# Side-chain requirements of a minibinder against an aminoglycoside phosphotransferase domain

An aspartate in a loop of the target meets both kinds of chemistry on the starting binder: an isoleucine rests against it, while a lysine and an arginine pair with its charge. The target is an aminoglycoside phosphotransferase domain-containing protein from Actinomycetes, and the binder is a 68-residue miniprotein with a helix and three strands. All structures and binding effects described here are computed predictions, not measurements.

Target sequence: MIKQVIGTREAFDREITALRLAEHTGMVPRILDVDQDDQTVVLERLRSDPPEEDWVIDYARGLARLHMATGAEHDGQLPRQEIPDPEPFLRFVRAMDVEIGKAEEELVFEDTGKFDLLHGDPCPGNDVYSEQGARFIDLEGASLGDGLSELVYLRMGFPTCATVSETPRELREAAEQAYFEERGTKSGLEDACVRWLVEGNALVQRFERDGTDHLARVVDEDWFWYSTTARGRLMFRARVVAEFTETHPEMSALARRLHERMSKVWEPQPIDTRRTHVS

Starting binder: LQLIIPVKVPIESENQIPELLKEAIENLKKKYEATGRFKDVFLIKFWLDKDKNGKNVVIFRFFIDLKD

Predicted starting complex, target first:
């Protein structure tokens, strides 16, 4: 029998709701008991094996199944996925002396109209592995939105996570195919990657994202966030989006100019290709 | 028994996080290895916060797997 202590009241209620909505998927532990006074939930025990080298395939398949847990009928049970505000990113690009075109000045993001069950933080450490594949824990950040925003963690270097890695191309492509086989959905990964680049402010832990403009800070200084630096994260994300020349010709050109500028004025930062197990 | 627990550690700078994390893991390993029940520990996530006295802390959330 599993017993855990969960953080704030809002995070507690949000996790309980998400666990109940996802129970039928088998992708989360079942709730066995809830203690409201102690903010404690007792969960099903999970088998916990070391992740295999190809763990991203089970991870992506598990995300697909989790994302399918909900639909439009669940609207209002969890918060909507946040919509990126492009303005902090555009200020950052100008501060880097990079030209912004008219299309980028007029960037507006809208709600995707999707009702997938998002984990909210699908990072290494929140995924538990066994012969049955991936299961997810720690759903206190759960929301309803577009599941592609989480699948692209494999492309964007796990943007909300302390541990950042570049998934090798062949494994990433196999993982993405496993996701789409479960969902039957066509790719829209480039749009989701662009949203993460523009989101930008995922350069510190969640508490420090309290409206502080870390994109303004990173112009003049760098800081360590466990596995790499804030500048290392941005350089990596810009490099990825710069490749989207066919689907996003204007944004990919901006990302290329931005990455070229960063490479001239900032030191290179290494990104690991291996999953970090912090034990 | 499996546990998901927070560990609060005083902090002055973000740059201390890697060393404080290593110390927290070593302390948890020593605590549970002495019982003969320890199987695994790993980090789920961490974040900065304030304690009840308004002092800066880092909170590490761990998954702990114990033998029964």
């Amino acid at each position: 029998m599993i017993k855990q202590v969960i953080g704030t009241r809002e995070a507690f209620d949000r996790e309980i709701t998400a666990l109940r909505l996802a129970e039928h998927t088998g992708m989360v532990p079942r709730i066995l008991d809830v203690d409201q006074d102690d903010q404690t939930v007792v969960l099903e025990r999970l088998r916990s094996d070391p992740p295999e080298e190809d763990w991203v395939i089970d991870y992506a398949r598990g995300l697909a199944r989790l994302h399918m847990a909900t639909g439009a009928e669940h609207d209002g049970q969890l918060p909507r996925q946040e919509i990126p505000d492009p303005e902090p990113f555009l200020r950052f690009v100008r501060a880097m002396d990079v030209e912004i075109g008219k299309a980028e000045e007029e960037l507006v993001f809208e709600d995707t109209g999707k009702f997938d069950l998002l984990h909210g933080d699908p990072c290494p450490g929140n995924d538990v592995y066994s012969e049955q594949g991936a299961r997810f824990i720690d759903l206190e950040g759960a929301s309803l939105g577009d599941g592609l925003s989480e699948l692209v963690y494999l492309r964007m270097g796990f943007p909300t996570c302390a541990t950042v890695s570049e998934t090798p191309r062949e494994l990433r492509e196999a993982a993405e195919q496993a996701y789409f086989e479960e969902r039957g959905t066509k790719s829209g990964l480039e749009d989701a990657c662009v949203r993460w680049l523009v989101e930008g402010n995922a350069l510190v832990q969640r508490f420090e994202r309290d409206g502080t403009d870390h994109l303004a800070r990173v112009v003049d200084e760098d800081w360590f966030w466990y596995s790499t630096t804030a500048r290392g994260r941005l350089m990596f994300r810009a490099r990825v989006v710069a490749e989207f020349t066919e689907t996003h010709p204007e944004m990919s050109a901006l990302a290329r100019r931005l990455h070229e500028r960063m490479s001239k004025v900032w030191e290179p930062q290494p990104i690991d290709t291996r999953r970090t197990h912090v034990s | 028994l499996q546990l998901i627990i927070p560990v609060k550690v005083p902090i002055e700078s973000e740059n201390q996080i890697p060393e404080l994390l290593k110390e927290a893991i070593e302390n948890l390993k020593k605590k549970y290895e002495a019982t003969g029940r320890f199987k695994d520990v790993f980090l789920i996530k961490f974040w900065l916060d304030k304690d009840k006295n308004g002092k800066n802390v880092v909170i590490f959330r761990f998954f702990i797997d114990l033998k029964d």

That aspartate is Asp138. Around it, the binder reaches target Ile137, Asp121 and Arg45, an aromatic loop containing Trp225 and Tyr226, and the C-terminal tail. Each round makes one or more replacements in the binder, starting from the best design so far, and is judged against that design.

## The helix and the aromatic loops

Round 1 combines Ile25→Glu, Lys29→Arg, Leu48→Ala and Asp65→Glu. On the helix, Ile25 lies against target Val278 and Ser279, and Lys29 grazes Ser279. On the strands, Leu48 brushes target Phe207 and Glu208, and Asp65 forms a salt bridge with target Arg45. Computed binding goes down sharply, and the variant, which has no reliable placement, is dropped. A charge beside the nonpolar Val278 may be costly, but no single replacement can be blamed.

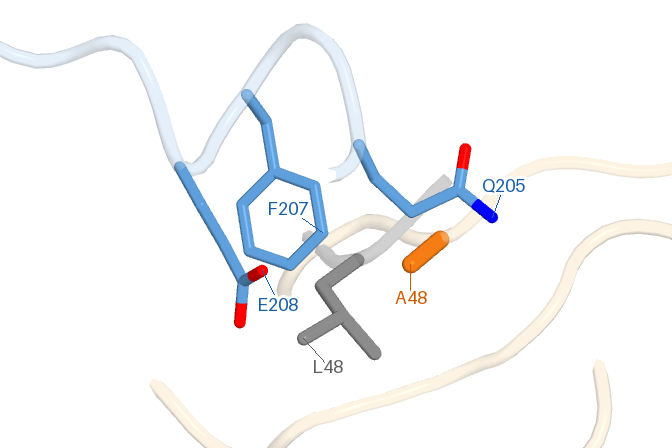
Leu48→Ala, with the old side chain in gray, the new one in orange, and target Gln205, Phe207 and Glu208 in blue. These views use one predicted model apiece and draw its polar contacts as dashes; a bond that most other predictions lack is treated as absent in the text.

Round 2 makes Ile17→Thr at a helix position with no persistent target contact. Computed binding is essentially unchanged, so the starting design stays. Threonine finds no lasting partner either, which probably explains the indifference, although binder Trp47 now touches target Gln205.

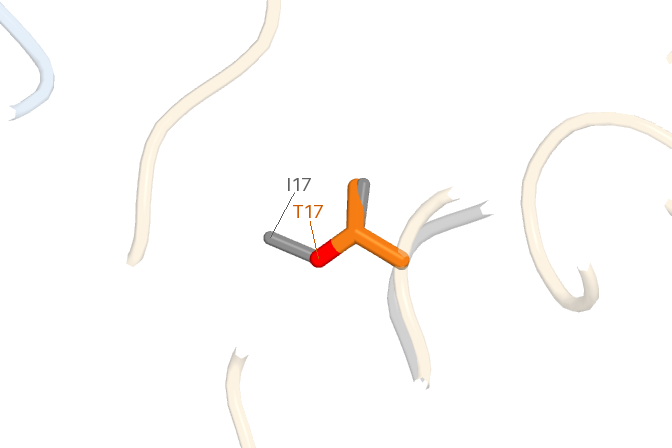
Ile17→Thr, with no target residue near enough to be drawn.

In round 3, Phe46→Leu replaces a second-strand ring that sits against target Ala162, Gln205, Trp225 and Tyr226. Computed binding goes up, and this becomes the best design so far. Leucine keeps the contacts with Ala162 and Trp225, while binder Lys45 settles against target Asp121 and loses its salt bridge to Asp138. A shorter list of contacts does not itself explain a gain; perhaps a smaller hydrophobic group fits more comfortably beside the target's tryptophan.

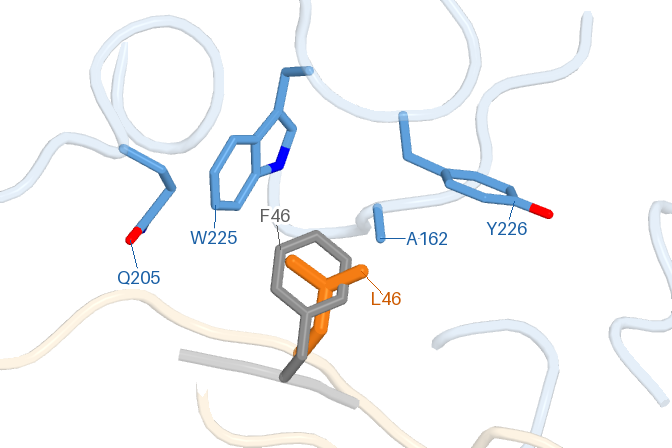
Phe46→Leu among target Ala162, Gln205, Trp225 and Tyr226.

Round 4 brings together Glu14→Asp, Leu48→Glu, Phe63→Val and Asp65→Leu. In the Leu46 design, Glu14 pairs with target Arg217 and lies against Trp223 and Trp225, and Leu48 contacts target Phe207 and Trp225. Phe63 covers target Met1 and Ile137, and Asp65 still pairs with Arg45. Computed binding goes down a long way, leaving no dependable model of the complex, and the set is discarded. Putting a charge among aromatic rings and removing a salt-bridge partner are both plausible causes.

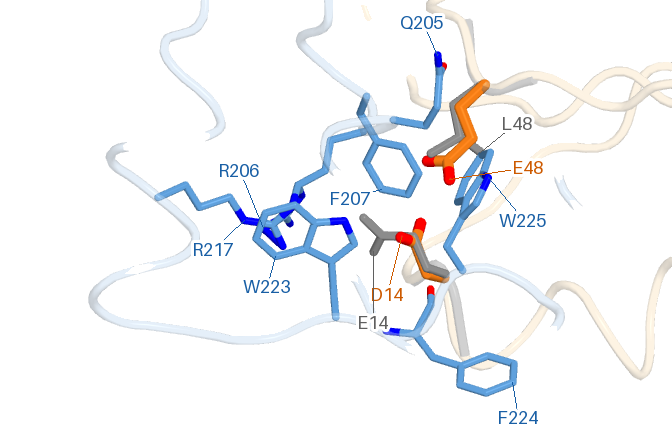
Leu48→Glu and Glu14→Asp, overlaid on the earlier design's pose, near target Phe207, Arg217, Trp223 and Trp225.

## The first and third strands

Round 5 tests Phe63→Ile alone, exchanging the third-strand ring that rests on target Met1 and Ile137. The result is a large drop in computed binding, and phenylalanine is retained. No bound arrangement is predicted with confidence. Isoleucine is also hydrophobic, so the position seems to need reach or flatness, which the β-branched isoleucine and the earlier valine both lack.

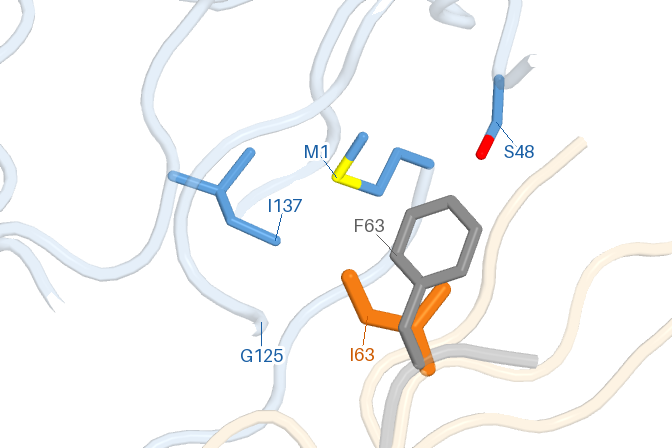
Phe63→Ile, overlaid on the earlier design's pose, with target Met1, Ser48, Gly125 and Ile137.

Round 6 introduces Gln2→Pro in the first strand. Gln2 touches target Met1 and Arg45, pairs backbone to backbone with target Ile2, and hydrogen-bonds to the backbone of target Leu46. Computed binding goes down steeply, so glutamine stays. The variant cannot be placed reliably, possibly because proline has neither a backbone NH for strand pairing nor a polar side chain.

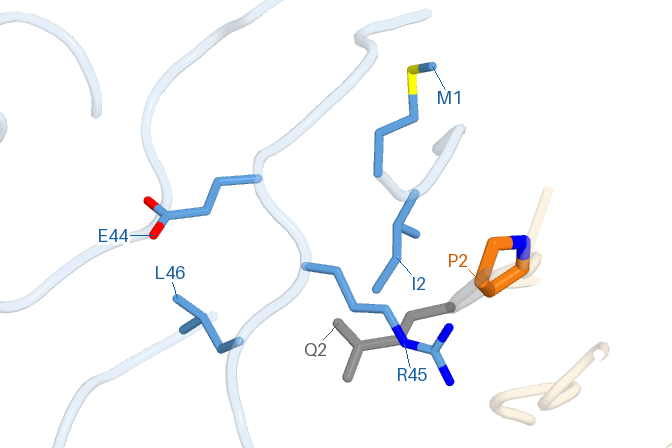
Gln2→Pro beside target Met1, Ile2, Arg45 and Leu46.

Further along that strand, round 7 applies Pro6→Phe to a residue resting on target Ile6. Computed binding falls far, and the replacement is not kept. There is no trustworthy complex to inspect, but a bulky ring may be hard to accommodate so near the target's N-terminal segment.

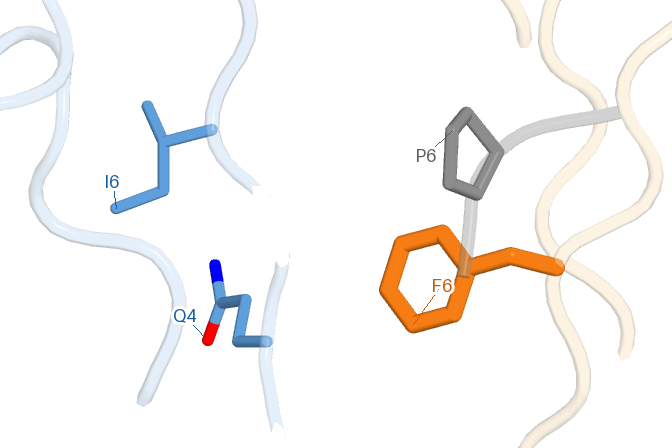
Pro6→Phe next to target Gln4 and Ile6.

Round 8 makes Asn56→Tyr in the third strand, where asparagine has no regular partner on the target. Computed binding stays about level, and the best design so far is unchanged. Tyrosine also makes no sustained contact, suggesting that the added aromatic surface goes unused.

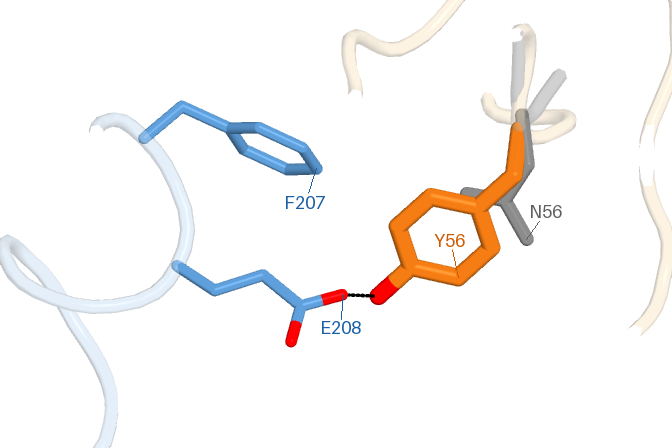
Asn56→Tyr with target Phe207 and Glu208.

Round 9 tries Gln2→Asn, again at the residue that contacts target Met1, Ile2, Arg45 and Leu46. Computed binding goes down heavily, with no well-defined complex, and Gln2 remains. Asparagine preserves both the backbone NH and the side-chain amide but is one methylene shorter. An explanation that fits proline as well is that the side chain needs glutamine's length to reach the target backbone.

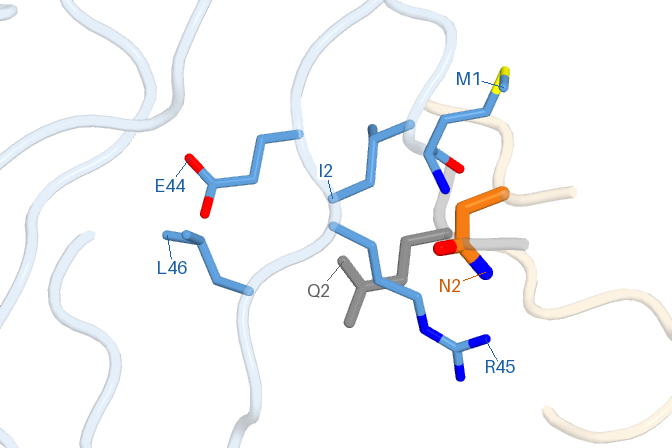
Gln2→Asn beside target Met1, Ile2, Arg45 and Leu46.

## The second strand and the surrounding sheet

Round 10 makes Leu43→Val, where leucine both leans on target Val278 and shares a backbone hydrogen bond with it. Computed binding goes down, and leucine is kept. Valine still touches Val278, but the hydrogen bond disappears, as does the packing of binder Lys45 against target Asp121. Branching close to the backbone may shift this stretch of strand.

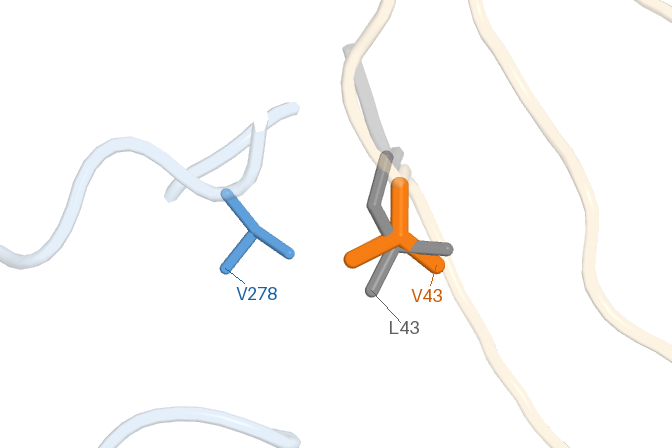
Leu43→Val against target Val278.

In round 11, Lys45→Ser changes the residue that lies against target Asp121 and forms a salt bridge with it. Computed binding drops a great deal, so lysine stays. Serine only skims target Asp121 and Asp138. Elsewhere, binder Ile17 and Leu46 lose the contacts they have with target Trp225 in the best design so far, and binder Glu14 comes near the like charge of target Glu208. The long, positive side chain thus appears to help position the whole binder.

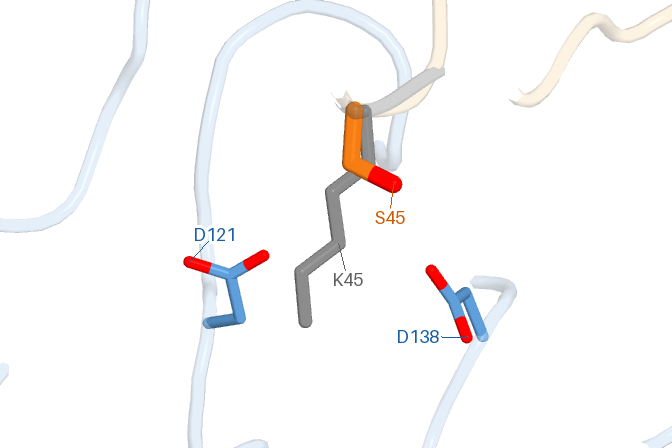
Lys45→Ser facing target Asp121 and Asp138.

Round 12 makes Leu3→Gly in the first strand, at a residue in only marginal contact with target Ile2. Computed binding goes down by a wide margin, and the variant is set aside without a credible bound structure. So light a contact does not account for this. Flexible glycine may instead loosen the strand or weaken the binder's own core.

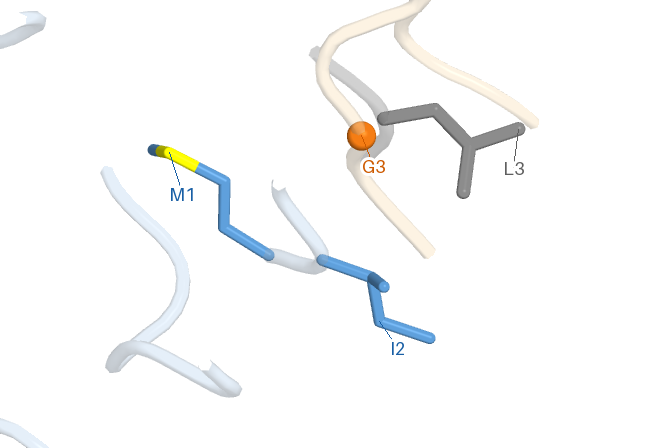
Leu3→Gly, overlaid on the earlier design's pose, near target Met1 and Ile2.

Round 13 combines Glu14→Arg, Leu48→Val, Arg61→Leu and Leu66→Tyr. Glu14 pairs with target Arg217 and, like Leu48, touches the target's aromatic loops. Arg61 bridges to target Asp138 and Glu140 while lying near the positive Lys3, and the backbone of Leu66 hydrogen-bonds to target Arg45. Computed binding is far lower, and none of these replacements is carried forward. The placement is uncertain; reversing one paired charge and deleting another probably contribute, though their effects cannot be separated.

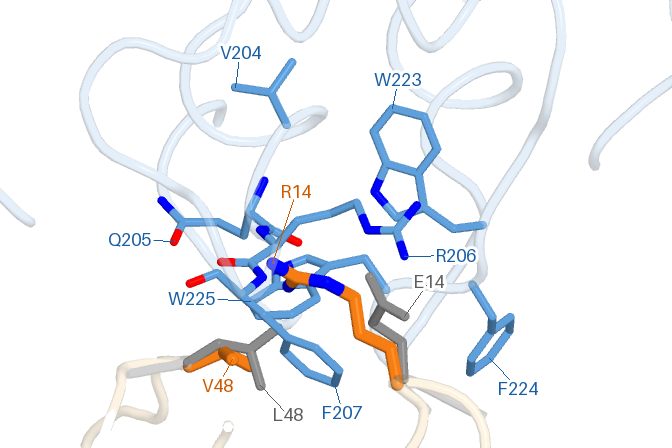
Glu14→Arg and Leu48→Val, overlaid on the earlier design's pose, near target Arg206, Phe207, Trp223 and Trp225.

Round 14 tests Leu43→Tyr, returning to the residue that packs and pairs with target Val278. Computed binding goes down severely, no convincing complex emerges, and Leu43 is retained. Taken with valine, this suggests a closely fitted position that suits neither a shorter branched side chain nor a long aromatic one.

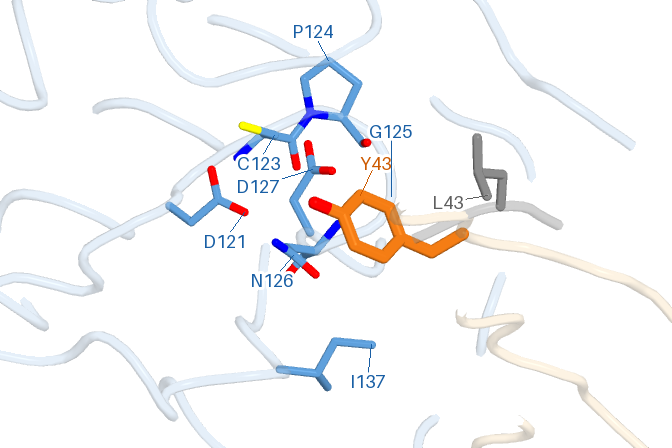
Leu43→Tyr, overlaid on the earlier design's pose, with target Asp121, Pro124, Gly125, Asn126 and Ile137.

One position earlier, round 15 makes Phe42→Trp, where the ring lies on target Gly125 and His277. Computed binding goes up strongly, and Trp42 joins Leu46 in the best design so far. Tryptophan preserves both contacts and adds a hydrogen bond to the backbone of Gly125. The likely advantage is the indole NH, a donor that phenylalanine lacks, offered without giving up a flat packing surface.

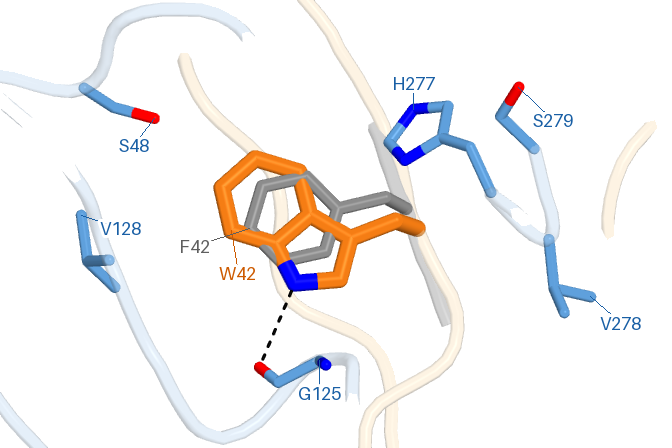
Phe42→Trp among target Ser48, Gly125, Val128 and His277.

## Contacts with the two ends of the target chain

Round 16 combines Pro6→Asp, Ile17→Thr, Ile25→Phe and Trp47→Tyr. Pro6 rests on target Ile6, Ile17 on target Trp225, and Ile25 on target Val278 and Ser279, while Trp47 just reaches Trp225. Computed binding goes up, and the whole set is carried forward.

Asp6 contacts target Val5 and Ile6, and both Asp6 and Tyr47 hydrogen-bond to the Ile6 backbone. Thr17 stays against Trp225 and bonds to the backbone of target Tyr226, while Phe25 maintains the contacts with the tail. Binder Lys8 and Pro18 gain packing on target Ile6 and Tyr226 respectively, and Lys45 recovers its salt bridge to Asp138, although Leu43 loses its backbone bond to Val278. The new hydrogen bonds may underlie the gain, but no replacement earns individual credit, and Ile17→Thr alone is neutral in the starting design.

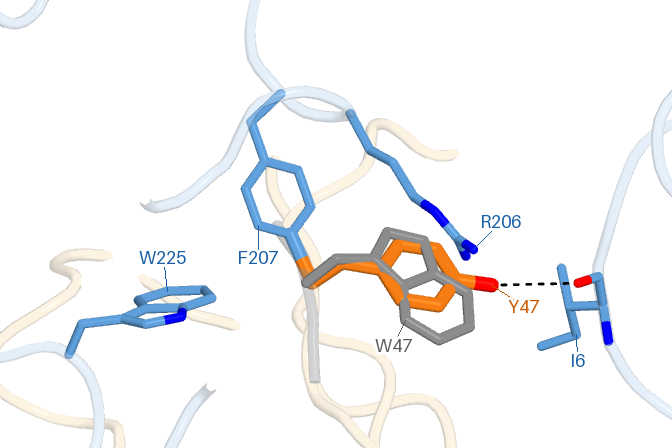
Trp47→Tyr with target Ile6, Arg206, Phe207 and Trp225.

Round 17 makes Ile4→Asp in the first strand. Ile4 nestles against target Met1, Lys3 and Ile137, and its backbone pairs with target Ile2 and Gln4. Computed binding goes down greatly, and isoleucine stays. The variant has no reliable bound position. Aspartate would probably bury a charge in a largely nonpolar patch, and it is also a poor strand former.

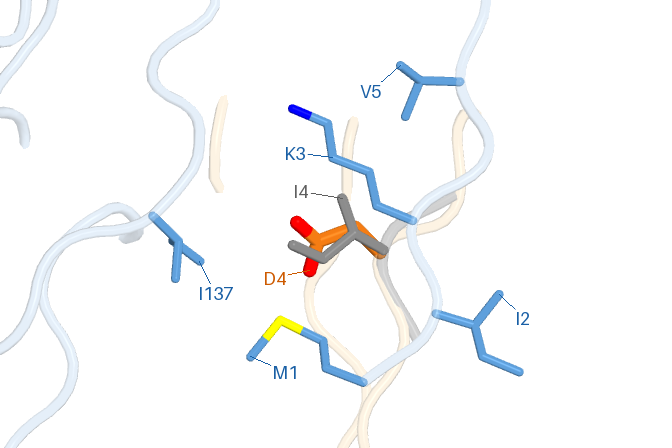
Ile4→Asp, overlaid on the earlier design's pose, near target Met1, Ile2, Lys3, Val5 and Ile137.

## The interface as a whole

The best design overall carries Pro6→Asp, Ile17→Thr, Ile25→Phe, Phe42→Trp, Phe46→Leu and Trp47→Tyr. Its computed binding is far above that of the starting design, and its interface is predicted with confidence.

Final binder: LQLIIDVKVPIESENQTPELLKEAFENLKKKYEATGRFKDVWLIKLYLDKDKNGKNVVIFRFFIDLKD

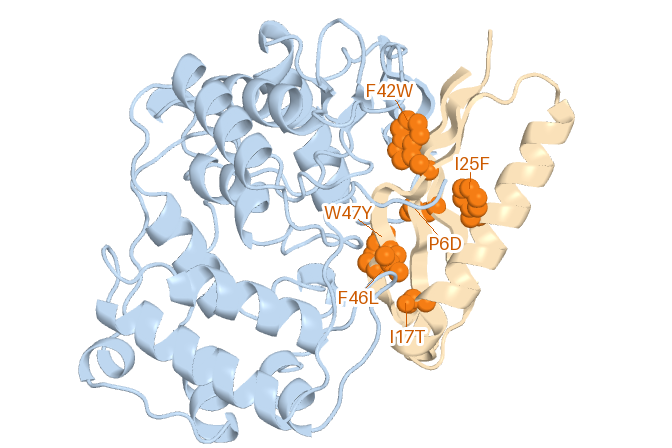
The final complex, with the target in pale blue, the binder in pale orange, and side chains that differ from the start as orange spheres.

The predictions favor a binder whose first strand pairs with the target's N terminus, with a full-length glutamine at position 2, leucine retained at 3 and a hydrophobic isoleucine at 4. An aromatic ring at binder position 63 covers the same target Met1 and Ile137. In the second strand, they favor a hydrogen-bonding tryptophan at 42 beside target Gly125, leucines at 43 and 46 against target Val278 and Trp225, and a long positive side chain at 45 facing target Asp121 and Asp138.

Support is less direct for the salt bridges of binder Glu14, Arg61 and Asp65, for hydrophobic residues at 25 and 48, and for polar groups at 6, 17 and 47 that reach the target backbone, since it comes from combined replacements. The changes to avoid, on these predictions, are shortening Gln2 or Lys45, placing proline at 2, glycine at 3, an acid at 4 or a bulky ring at 6 or 43, and using β-branched residues at 43 or 63.